The binder covered a mixed surface of a bacterial DUF1854 domain-containing protein: a hydrophobic loop, the aromatic side chains around it, and neighbouring strands bearing several arginines. All structures and binding effects described here were predicted computationally rather than measured.

Target sequence: MSTARGYSYQDFLLDPAQMSFSRSERGSLILTLDGQDYTDLKVRRAFPLEEAAHYIGVFAANGDEIGLLEDPQQLDANSRQALLDELDKVYFHPVITAFNSLDEEFGVLRGEIETTSGRRQLEIRGYRTNVRMLSQGRAIVEDVDGNRYLIEDWRTLPQQTREILGL

Starting design, a 79-residue helical minibinder: MLEKYKNSPQYKELKEQLDFLDKLPPGFFEYRFGVTKEEFKEALIKKLDEFEEETGELAYGYEFYEIEMEVAEEFERRR

Predicted starting complex, target first:
């Protein structure tokens, strides 16, 4: 049982009907909630891998909690898009679905990959530190520009690809 | 904690990830998982420590979220 003194989880939920998201002229995210504007927001997914679609924490620029949005799909379409675009800047790693090419020369890996976010050119320096094994056959790849990609199961990759990646 | 990570960007990221869980509303963990925030964090920290001991690396960034997912799934199955 909760030990909160008279508070319940429901008291902290934001009402999507009373809120809208927009962009400032500088591109920062603005929340309008109950007629009040909050500028330079921070928004974060509570569980980016387990429950990515729900539970968005919304914080003022100073870090104070504004509230929790359970379901972005309940926002009007423009607000939803602005929020989801902001979250994508922070969290998402495209999933590699295929290596169209991959070569190594002088410790640099170069190739073309297909991802859930489209086709990308890949360049990795120092693959020992920028291709990282995770649990359950997953791996993370970080390119020279700092972009991160997920391999869902490196054990299913062709042997030549695994050898080049050091997997 | 490994000495090579002291005052590192990796450690800062891990701290930020943990601090965000503390900022979730009162009652969230009870509502979502049927456990207290403290119970969830205890299970999470245990797995983070085990990862560090087994691998020699901090569980930050993507690995943090994978472990967070494991803890969440374990508690959901027990509801």
């Amino acid at each position: 049982m909760s030990t909160a003194r008279g508070y319940s989880y429901q008291d902290f939920l934001l009402d999507p009907a009373q809120m809208s998201f927009s962009r400032s002229e500088r591109g920062s995210l603005i929340l309008t909630l109950d007629g009040q504007d909050y500028t330079d927001l921070k928004v974060r997914r509570a569980f980016p891998l387990e429950e990515a679609a729900h539970y968005i924490g919304v914080f003022a620029a100073n870090g104070d909690e504004i509230g929790l949005l359970e379901d972005p799909q309940q926002l009007d379409a423009n607000s939803r898009q602005a929020l989801l675009d902001e979250l994508d800047k922070v969290y998402f790693h495209p999933v590699i679905t295929a290596f169209n090419s991959l070569d190594e020369e002088f410790g640099v890996l170069r190739g073309e990959i297909e991802t859930t976010s489209g086709r990308r050119q890949l360049e990795i320096r120092g693959y020992r530190t920028n291709v990282r094994m995770l649990s359950q056959g997953r791996a993370i790849v970080e390119d020279v520009d700092g972009n991160r990609y997920l391999i869902e199961d490196w054990r299913t990759l062709p042997q030549q690809t695994r050898e080049i990646l050091g997997l | 904690m490994l000495e090579k990570y002291k005052n590192s960007p990796q450690y800062k990221e891990l701290k930020e990830q943990l601090d965000f869980l503390d900022k979730l509303p009162p009652g969230f963990f009870e509502y979502r998982f049927g456990v207290t925030k403290e119970e969830f964090k205890e299970a999470l920290i245990k797995k983070l420590d085990e990862f560090e001991e087994e691998t020699g690396e901090l569980a930050y960034g993507y690995e943090f979220y994978e472990i967070e997912m494991e803890v969440a799934e374990e508690f959901e199955r027990r509801r």

The target's loop ran from Ala46 to Glu50, with Tyr9, Tyr55 and Phe59 on one part of the surrounding site and Leu134 and Arg138 on another. In each round, mutations were made in the best binder so far, the incumbent, and were carried forward only if the variant replaced it.

## Round 1: F20A+G27I

Binder Phe20, in helix 2, lay against target Arg44, Arg45, Ala46 and Phe59, while binder Gly27 grazed target Tyr9. With F20A+G27I, the binder likely ranked far below the starting design. It could not be placed reliably on the target. Losing the ring may have emptied a broad contact, although the added bulk at position 27 could also have contributed.

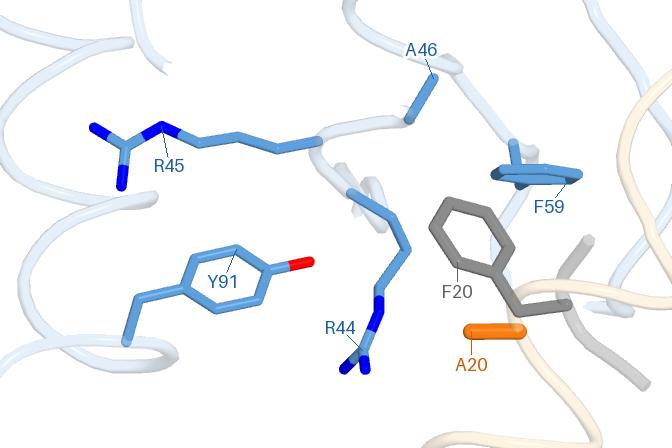
F20A near target Arg44, Arg45, Ala46 and Phe59, with the old side chain gray, the new one orange and target residues blue. Each close-up shows one of several predicted models, with close polar atoms joined by dashes; the description keeps to bonds found in a majority of the models.

## Round 2: F28L+F40L+L58K

Binder Phe28 contacted target Tyr9, Phe47, Tyr55 and Leu68; binder Phe40 also met target Phe47, and binder Leu58 brushed target Arg132. The predicted verdict on F28L+F40L+L58K was a severely impaired binder. No dependable complex emerged. The leucines perhaps covered the aromatic patch poorly, and the lysine may have been repelled by the arginine.

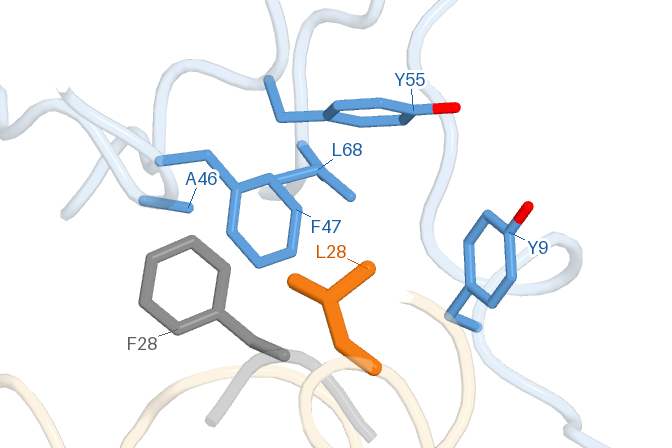
F28L among target Tyr9, Phe47, Tyr55 and Leu68.

## Round 3: G61S+E68Q

Binder Gly61 lay just within reach of target Arg148, and binder Glu68, in helix 5, rested on target Phe47. The predicted affinity of G61S+E68Q came out ahead, and the variant became the incumbent. The serine hydrogen-bonded to target Arg148, while the glutamine kept its packing and bonded to the backbone of target Ala46. An amide can donate a hydrogen bond where a carboxylate cannot, but either mutation could have supplied the gain.

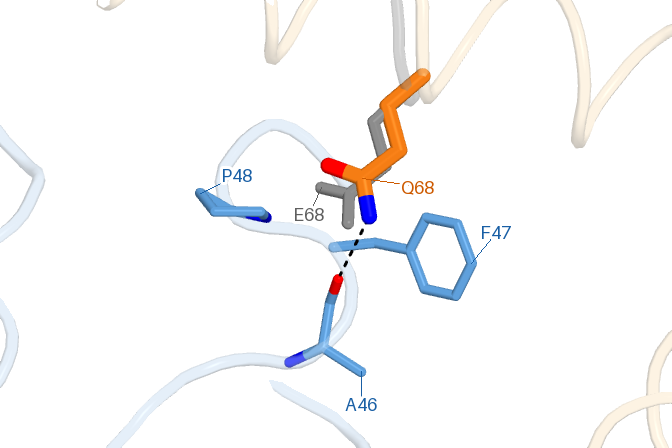
E68Q beside target Ala46, Phe47 and Pro48.

## Round 4: Q17F+Y65N

Binder Gln17 hydrogen-bonded to the target's Tyr91 and Arg45–Ala46 backbone; binder Tyr65 covered target Pro48, Leu49 and Tyr91. When Q17F+Y65N was evaluated, it was predicted to bind far more loosely than the incumbent. Its position remained uncertain. Phenylalanine cannot make those side-chain bonds and asparagine offers little packing surface, so both plausibly hurt.

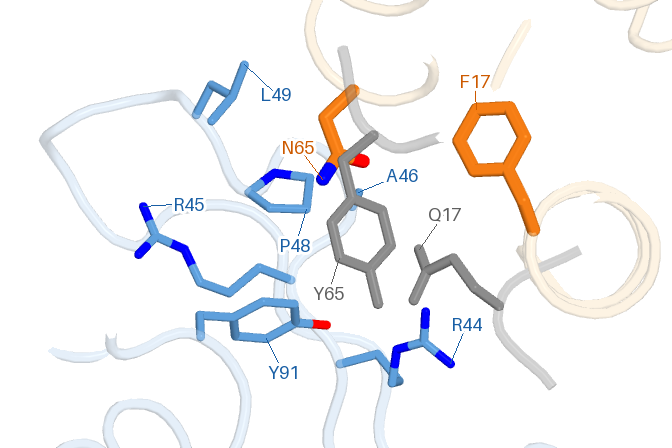
Q17F+Y65N around target Arg45, Ala46, Pro48, Leu49 and Tyr91.

## Round 5: Q10E+K23N

In the binder's helix 2, Gln10 had no persistent partner, and Lys23 only skimmed target Phe59, Gly63 and Glu65. Variant Q10E+K23N behaved in the model as an improved binder and became the incumbent. The glutamate remained unpaired and the asparagine grazed target Glu65, so their own contacts did not explain the gain. The effect may have been indirect: binder Phe20 and Leu24 now reached target Leu68, and binder Leu21 reached target Phe47.

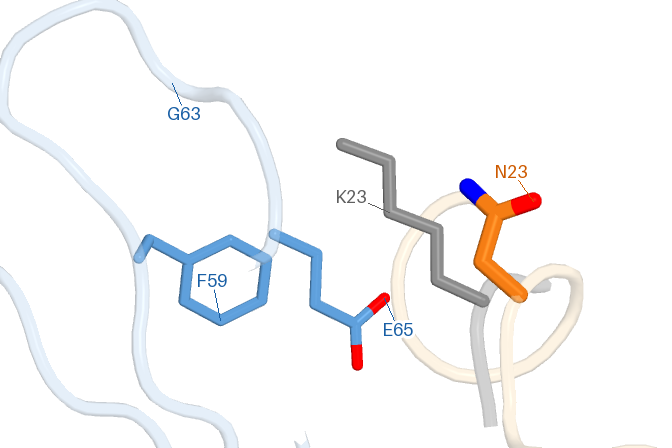
K23N near target Phe59, Gly63 and Glu65.

## Round 6: G27W+Q68K

Binder Gly27 sat in a loop beside target Tyr9, and binder Gln68 engaged target Ala46 and Phe47. With G27W+Q68K, the binder likely ranked far below the incumbent. No binding mode was resolved. Tryptophan may have crowded the loop, while lysine returned a charge to a hydrophobic setting.

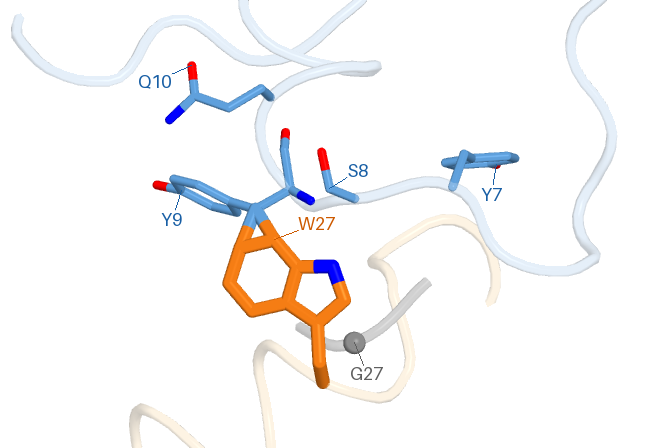
G27W beside target Tyr7, Ser8, Tyr9 and Gln10.

## Round 7: Q17M+P26G

Binder Gln17 bonded to the target's Arg44 and Arg45–Ala46 backbone, and binder Pro26 leaned on target Phe12. The computed verdict on Q17M+P26G was a greatly impaired binder. Neither replacement held a lasting contact, and binder Phe20, Leu21 and Leu24 each lost some packing. Removing the amide and freeing the loop probably loosened this whole stretch.

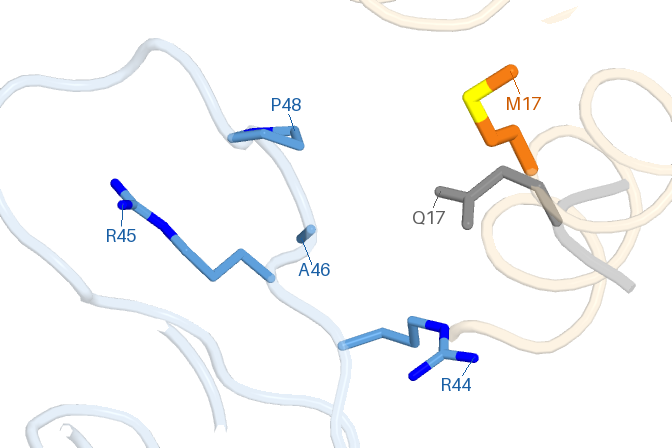
Q17M near target Arg44, Arg45 and Ala46.

## Round 8: E10D+E13G+Q68M

Binder Glu10 was unpaired, binder Glu13 formed a salt bridge with target Arg148, and binder Gln68 engaged target Ala46 and Phe47. The predicted affinity of E10D+E13G+Q68M came out behind the incumbent's. The methionine kept the packing without the backbone bond, while the aspartate and glycine merely grazed target Arg148 and Arg44, respectively. Lost polar contacts, or glycine's weakening of the helix, could account for the decline.

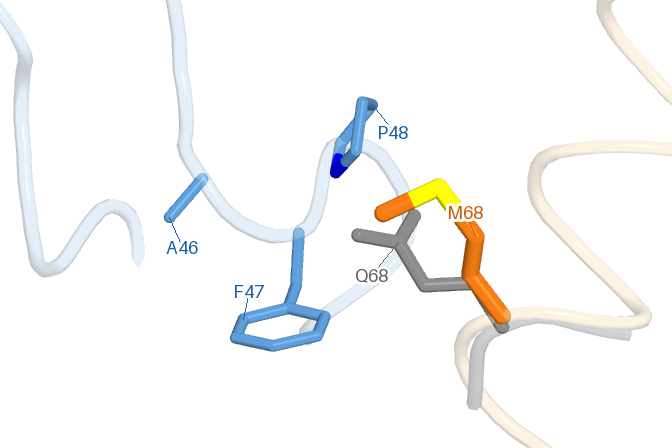
Q68M beside target Ala46, Phe47 and Pro48, with the old binder laid onto the new pose.

## Round 9: Q17E+Y65L

Binder Gln17 bonded to target Arg44 and the adjoining backbone, while binder Tyr65 covered target Pro48, Leu49 and Tyr91. On evaluation, Q17E+Y65L was predicted to be a much looser binder. The glutamate gave up the backbone bonds and paired with target Arg44, which lost its bridge to binder Glu16. The leucine fell short of target Tyr91. An exchanged salt bridge apparently could not offset these losses.

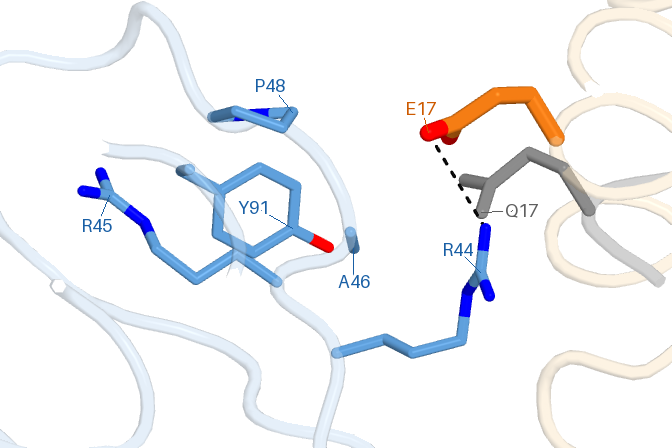
Q17E near target Arg44, Arg45, Ala46 and Tyr91.

## Round 10: F33K+E66D

Binder Phe33 and Glu66 rested on target Phe47 and Leu49, respectively. Variant F33K+E66D behaved as a compromised binder in the prediction. The lysine kept its packing and paired with target Glu51, and the aspartate bonded to target Ser135 and Arg138. However, binder Glu13 lost its salt bridge and binder Gln17 its bonds to the target backbone, suggesting that the new contacts came at the expense of helix 2.

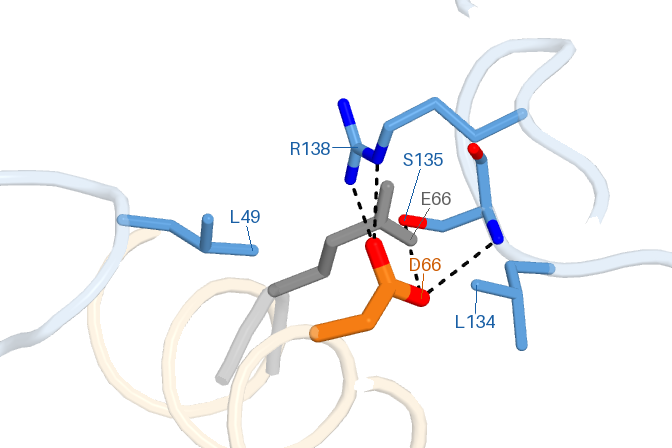
E66D among target Leu49, Leu134, Ser135 and Arg138.

## Round 11: F28V+R32Y

In helix 3, binder Phe28 touched target Tyr9, Phe47 and Tyr55; binder Arg32 also met target Tyr55 and bridged to target Glu50. With F28V+R32Y, the binder likely ranked far below the incumbent. Both replacements still touched target Tyr55, but valine missed target Tyr9 and the bridge disappeared. Binder Pro26 and Phe40 also lost packing, consistent with a poorer fit across the aromatic patch.

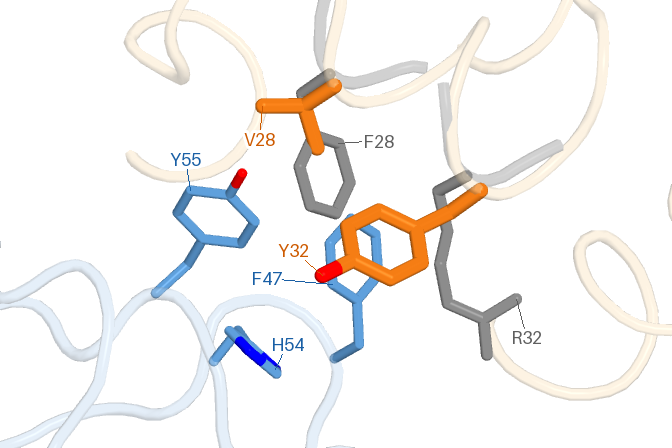
F28V+R32Y near target Phe47, His54 and Tyr55, with the old binder laid onto the new pose.

## Round 12: E13K+Y31K+Y65F

Binder Glu13 paired with target Arg148, binder Tyr31 met target Tyr9, and binder Tyr65 covered target Pro48, Leu49 and Tyr91. The modelled verdict on E13K+Y31K+Y65F was a severely impaired binder. Its placement was unreliable. Charge reversal opposite an arginine was a plausible cause, though the other mutations could not be judged separately.

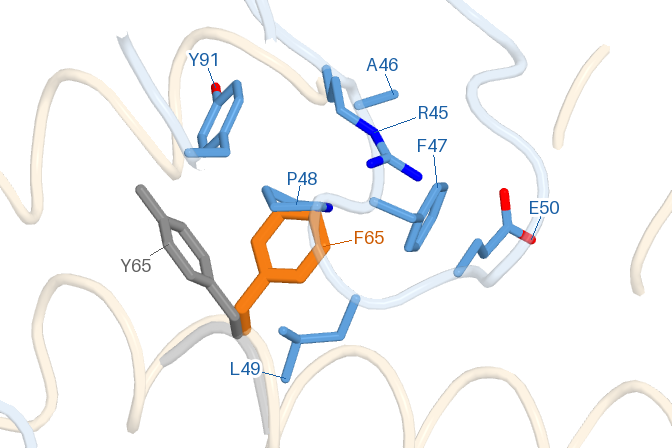
Y65F near target Pro48, Leu49 and Tyr91, with the variant laid onto the earlier design's pose.

## Round 13: F20E+Y60D

Binder Phe20 spanned target Arg44–Ala46, Gly57, Phe59 and Leu68, and binder Tyr60 lay against and hydrogen-bonded to target Arg132. The computed affinity of F20E+Y60D came out behind the incumbent's. The glutamate bridged to target Arg44, and the aspartate only brushed target Leu134. Charge pairing seemed a poor substitute for broad aromatic contact, particularly as binder Glu13 and Glu16 lost their bridges.

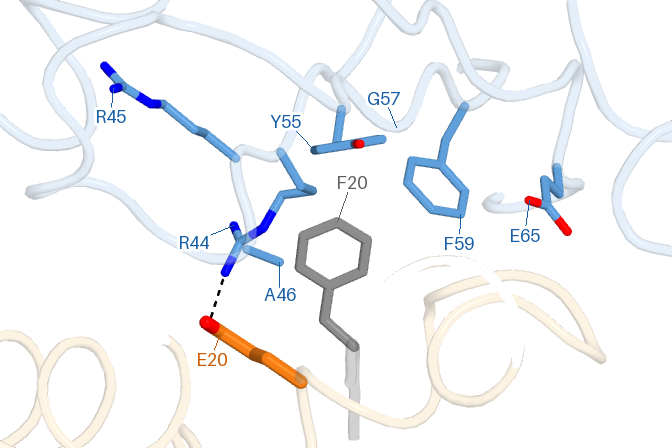
F20E among target Arg44, Ala46, Gly57 and Phe59.

## Round 14: Y5F+F40Q

Binder Tyr5, in helix 1, had no regular partner, whereas binder Phe40, in helix 4, met target Phe47. Once evaluated, Y5F+F40Q was expected to bind far more loosely than the incumbent. No trustworthy arrangement was found. The polar glutamine may have disturbed the hydrophobic cluster around target Phe47 or the binder's own core.

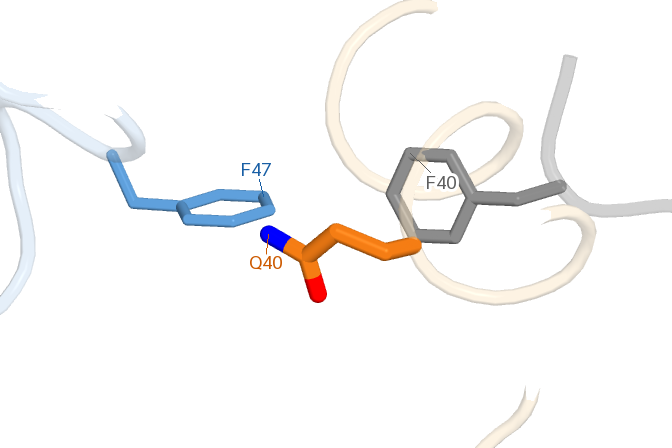
F40Q beside target Phe47, with the variant laid onto the earlier design's pose.

## Round 15: Y5Q+Y31H+Y65W

Binder Tyr5 made no lasting contact, binder Tyr31 touched target Tyr9, and binder Tyr65 covered target Pro48, Leu49 and Tyr91. Variant Y5Q+Y31H+Y65W behaved in the model as an improved binder and became the incumbent. The histidine and tryptophan kept the same partners, and the glutamine bonded to the backbone of target Leu134. Binder Glu10 now bridged to target Arg132 and Arg148. The gain may have reflected this added polar network, the larger indole surface, or both.

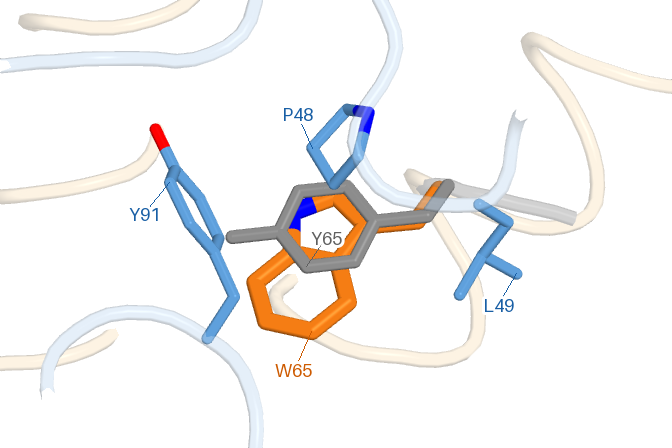
Y65W against target Pro48, Leu49 and Tyr91, with the old binder laid onto the new pose.

## Round 16: L21E+E63I+E66Q

Binder Leu21 contacted target Ala46 and Phe47, while binder Glu63 and Glu66 both paired with target Arg138. With L21E+E63I+E66Q, the binder likely ranked below the incumbent. The new glutamate found no stable partner, the isoleucine scarcely reached target Arg138, and the glutamine held that arginine by a hydrogen bond. Reduced hydrophobic cover and weaker charge complementarity may both have mattered.

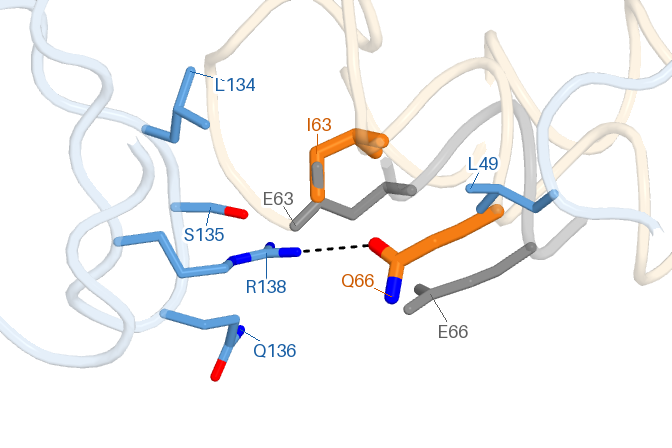
E63I+E66Q near target Leu49, Ser135 and Arg138.

## Round 17: E10P+E63Q

Binder Glu10 bridged to target Arg132 and Arg148, and binder Glu63 to target Arg138. The predicted verdict on E10P+E63Q was an impaired binder. The proline made no sustained contact, while the glutamine bonded to the target's Arg132 and Met133 backbone. These neutral bonds presumably did not repay the lost salt bridges.

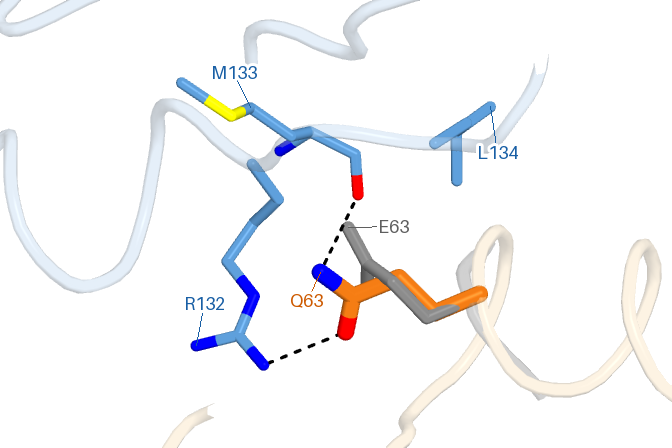
E63Q near target Arg132, Met133 and Leu134, with the old binder laid onto the new pose.

## Round 18: R32Y+Y62D+E63T

Binder Arg32 and Glu63 paired with target Glu50 and Arg138, respectively; binder Tyr62 bonded to target His93 and lay against target Leu134, Arg138 and Leu150. The predicted affinity of R32Y+Y62D+E63T came out far behind the incumbent's. The complex could not be modelled with confidence, perhaps because charge pairs and an extensively packed ring were removed together.

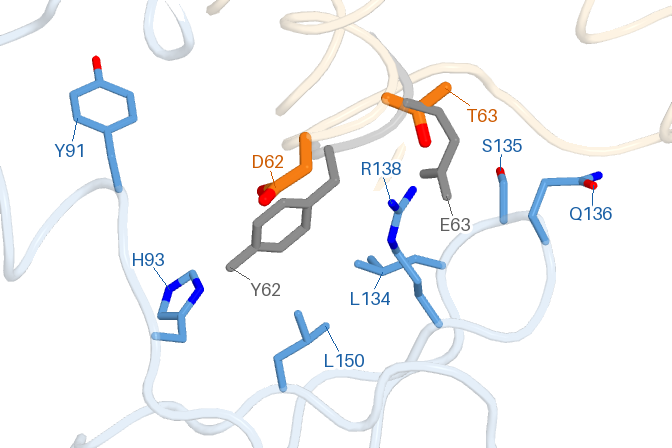
Y62D+E63T near target His93, Leu134, Arg138 and Leu150, with the variant laid onto the earlier design's pose.

## The resulting design

The best design was that of round 15, which carried Y5Q+Q10E+K23N+Y31H+G61S+Y65W+E68Q. It was predicted to bind far better than the starting design, with a confidently modelled interface.

Final sequence: MLEKQKNSPEYKELKEQLDFLDNLPPGFFEHRFGVTKEEFKEALIKKLDEFEEETGELAYSYEFWEIQMEVAEEFERRR

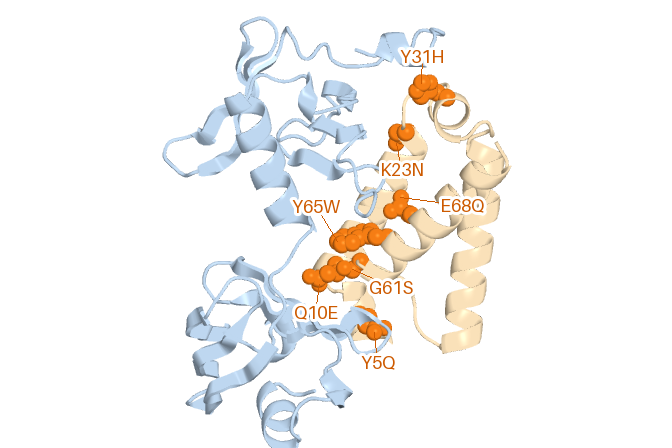
The final complex, with the target pale blue, the binder pale orange and side chains that differ from the start as orange spheres.

Because every round combined mutations, preferences at single positions remained inferences. The predictions favored a hydrophobic enclosure of the target's central loop. Binder Phe20 covered target Ala46 and the adjacent strands, while binder Leu21, Phe28, Phe33, Phe40 and Met69 surrounded target Phe47. A large aromatic at binder position 65, tryptophan in the best design, covered target Pro48, Leu49 and Tyr91, and binder Tyr62 extended the packing to target Leu134.

Among polar contacts, the predictions favored neutral glutamines at binder positions 17 and 68, where they could bond to the target backbone. Binder Glu10, Glu13, Glu16, Glu63 and Glu66 complemented the target's arginines, and binder Arg32 complemented target Glu50. The changes to avoid, on this computed evidence, were shrinking the central aromatics or making them polar, replacing those glutamines, adding bulk at binder Gly27, and removing or reversing the acidic charges. New salt bridges were not favored when they came at the cost of established packing or backbone hydrogen bonds.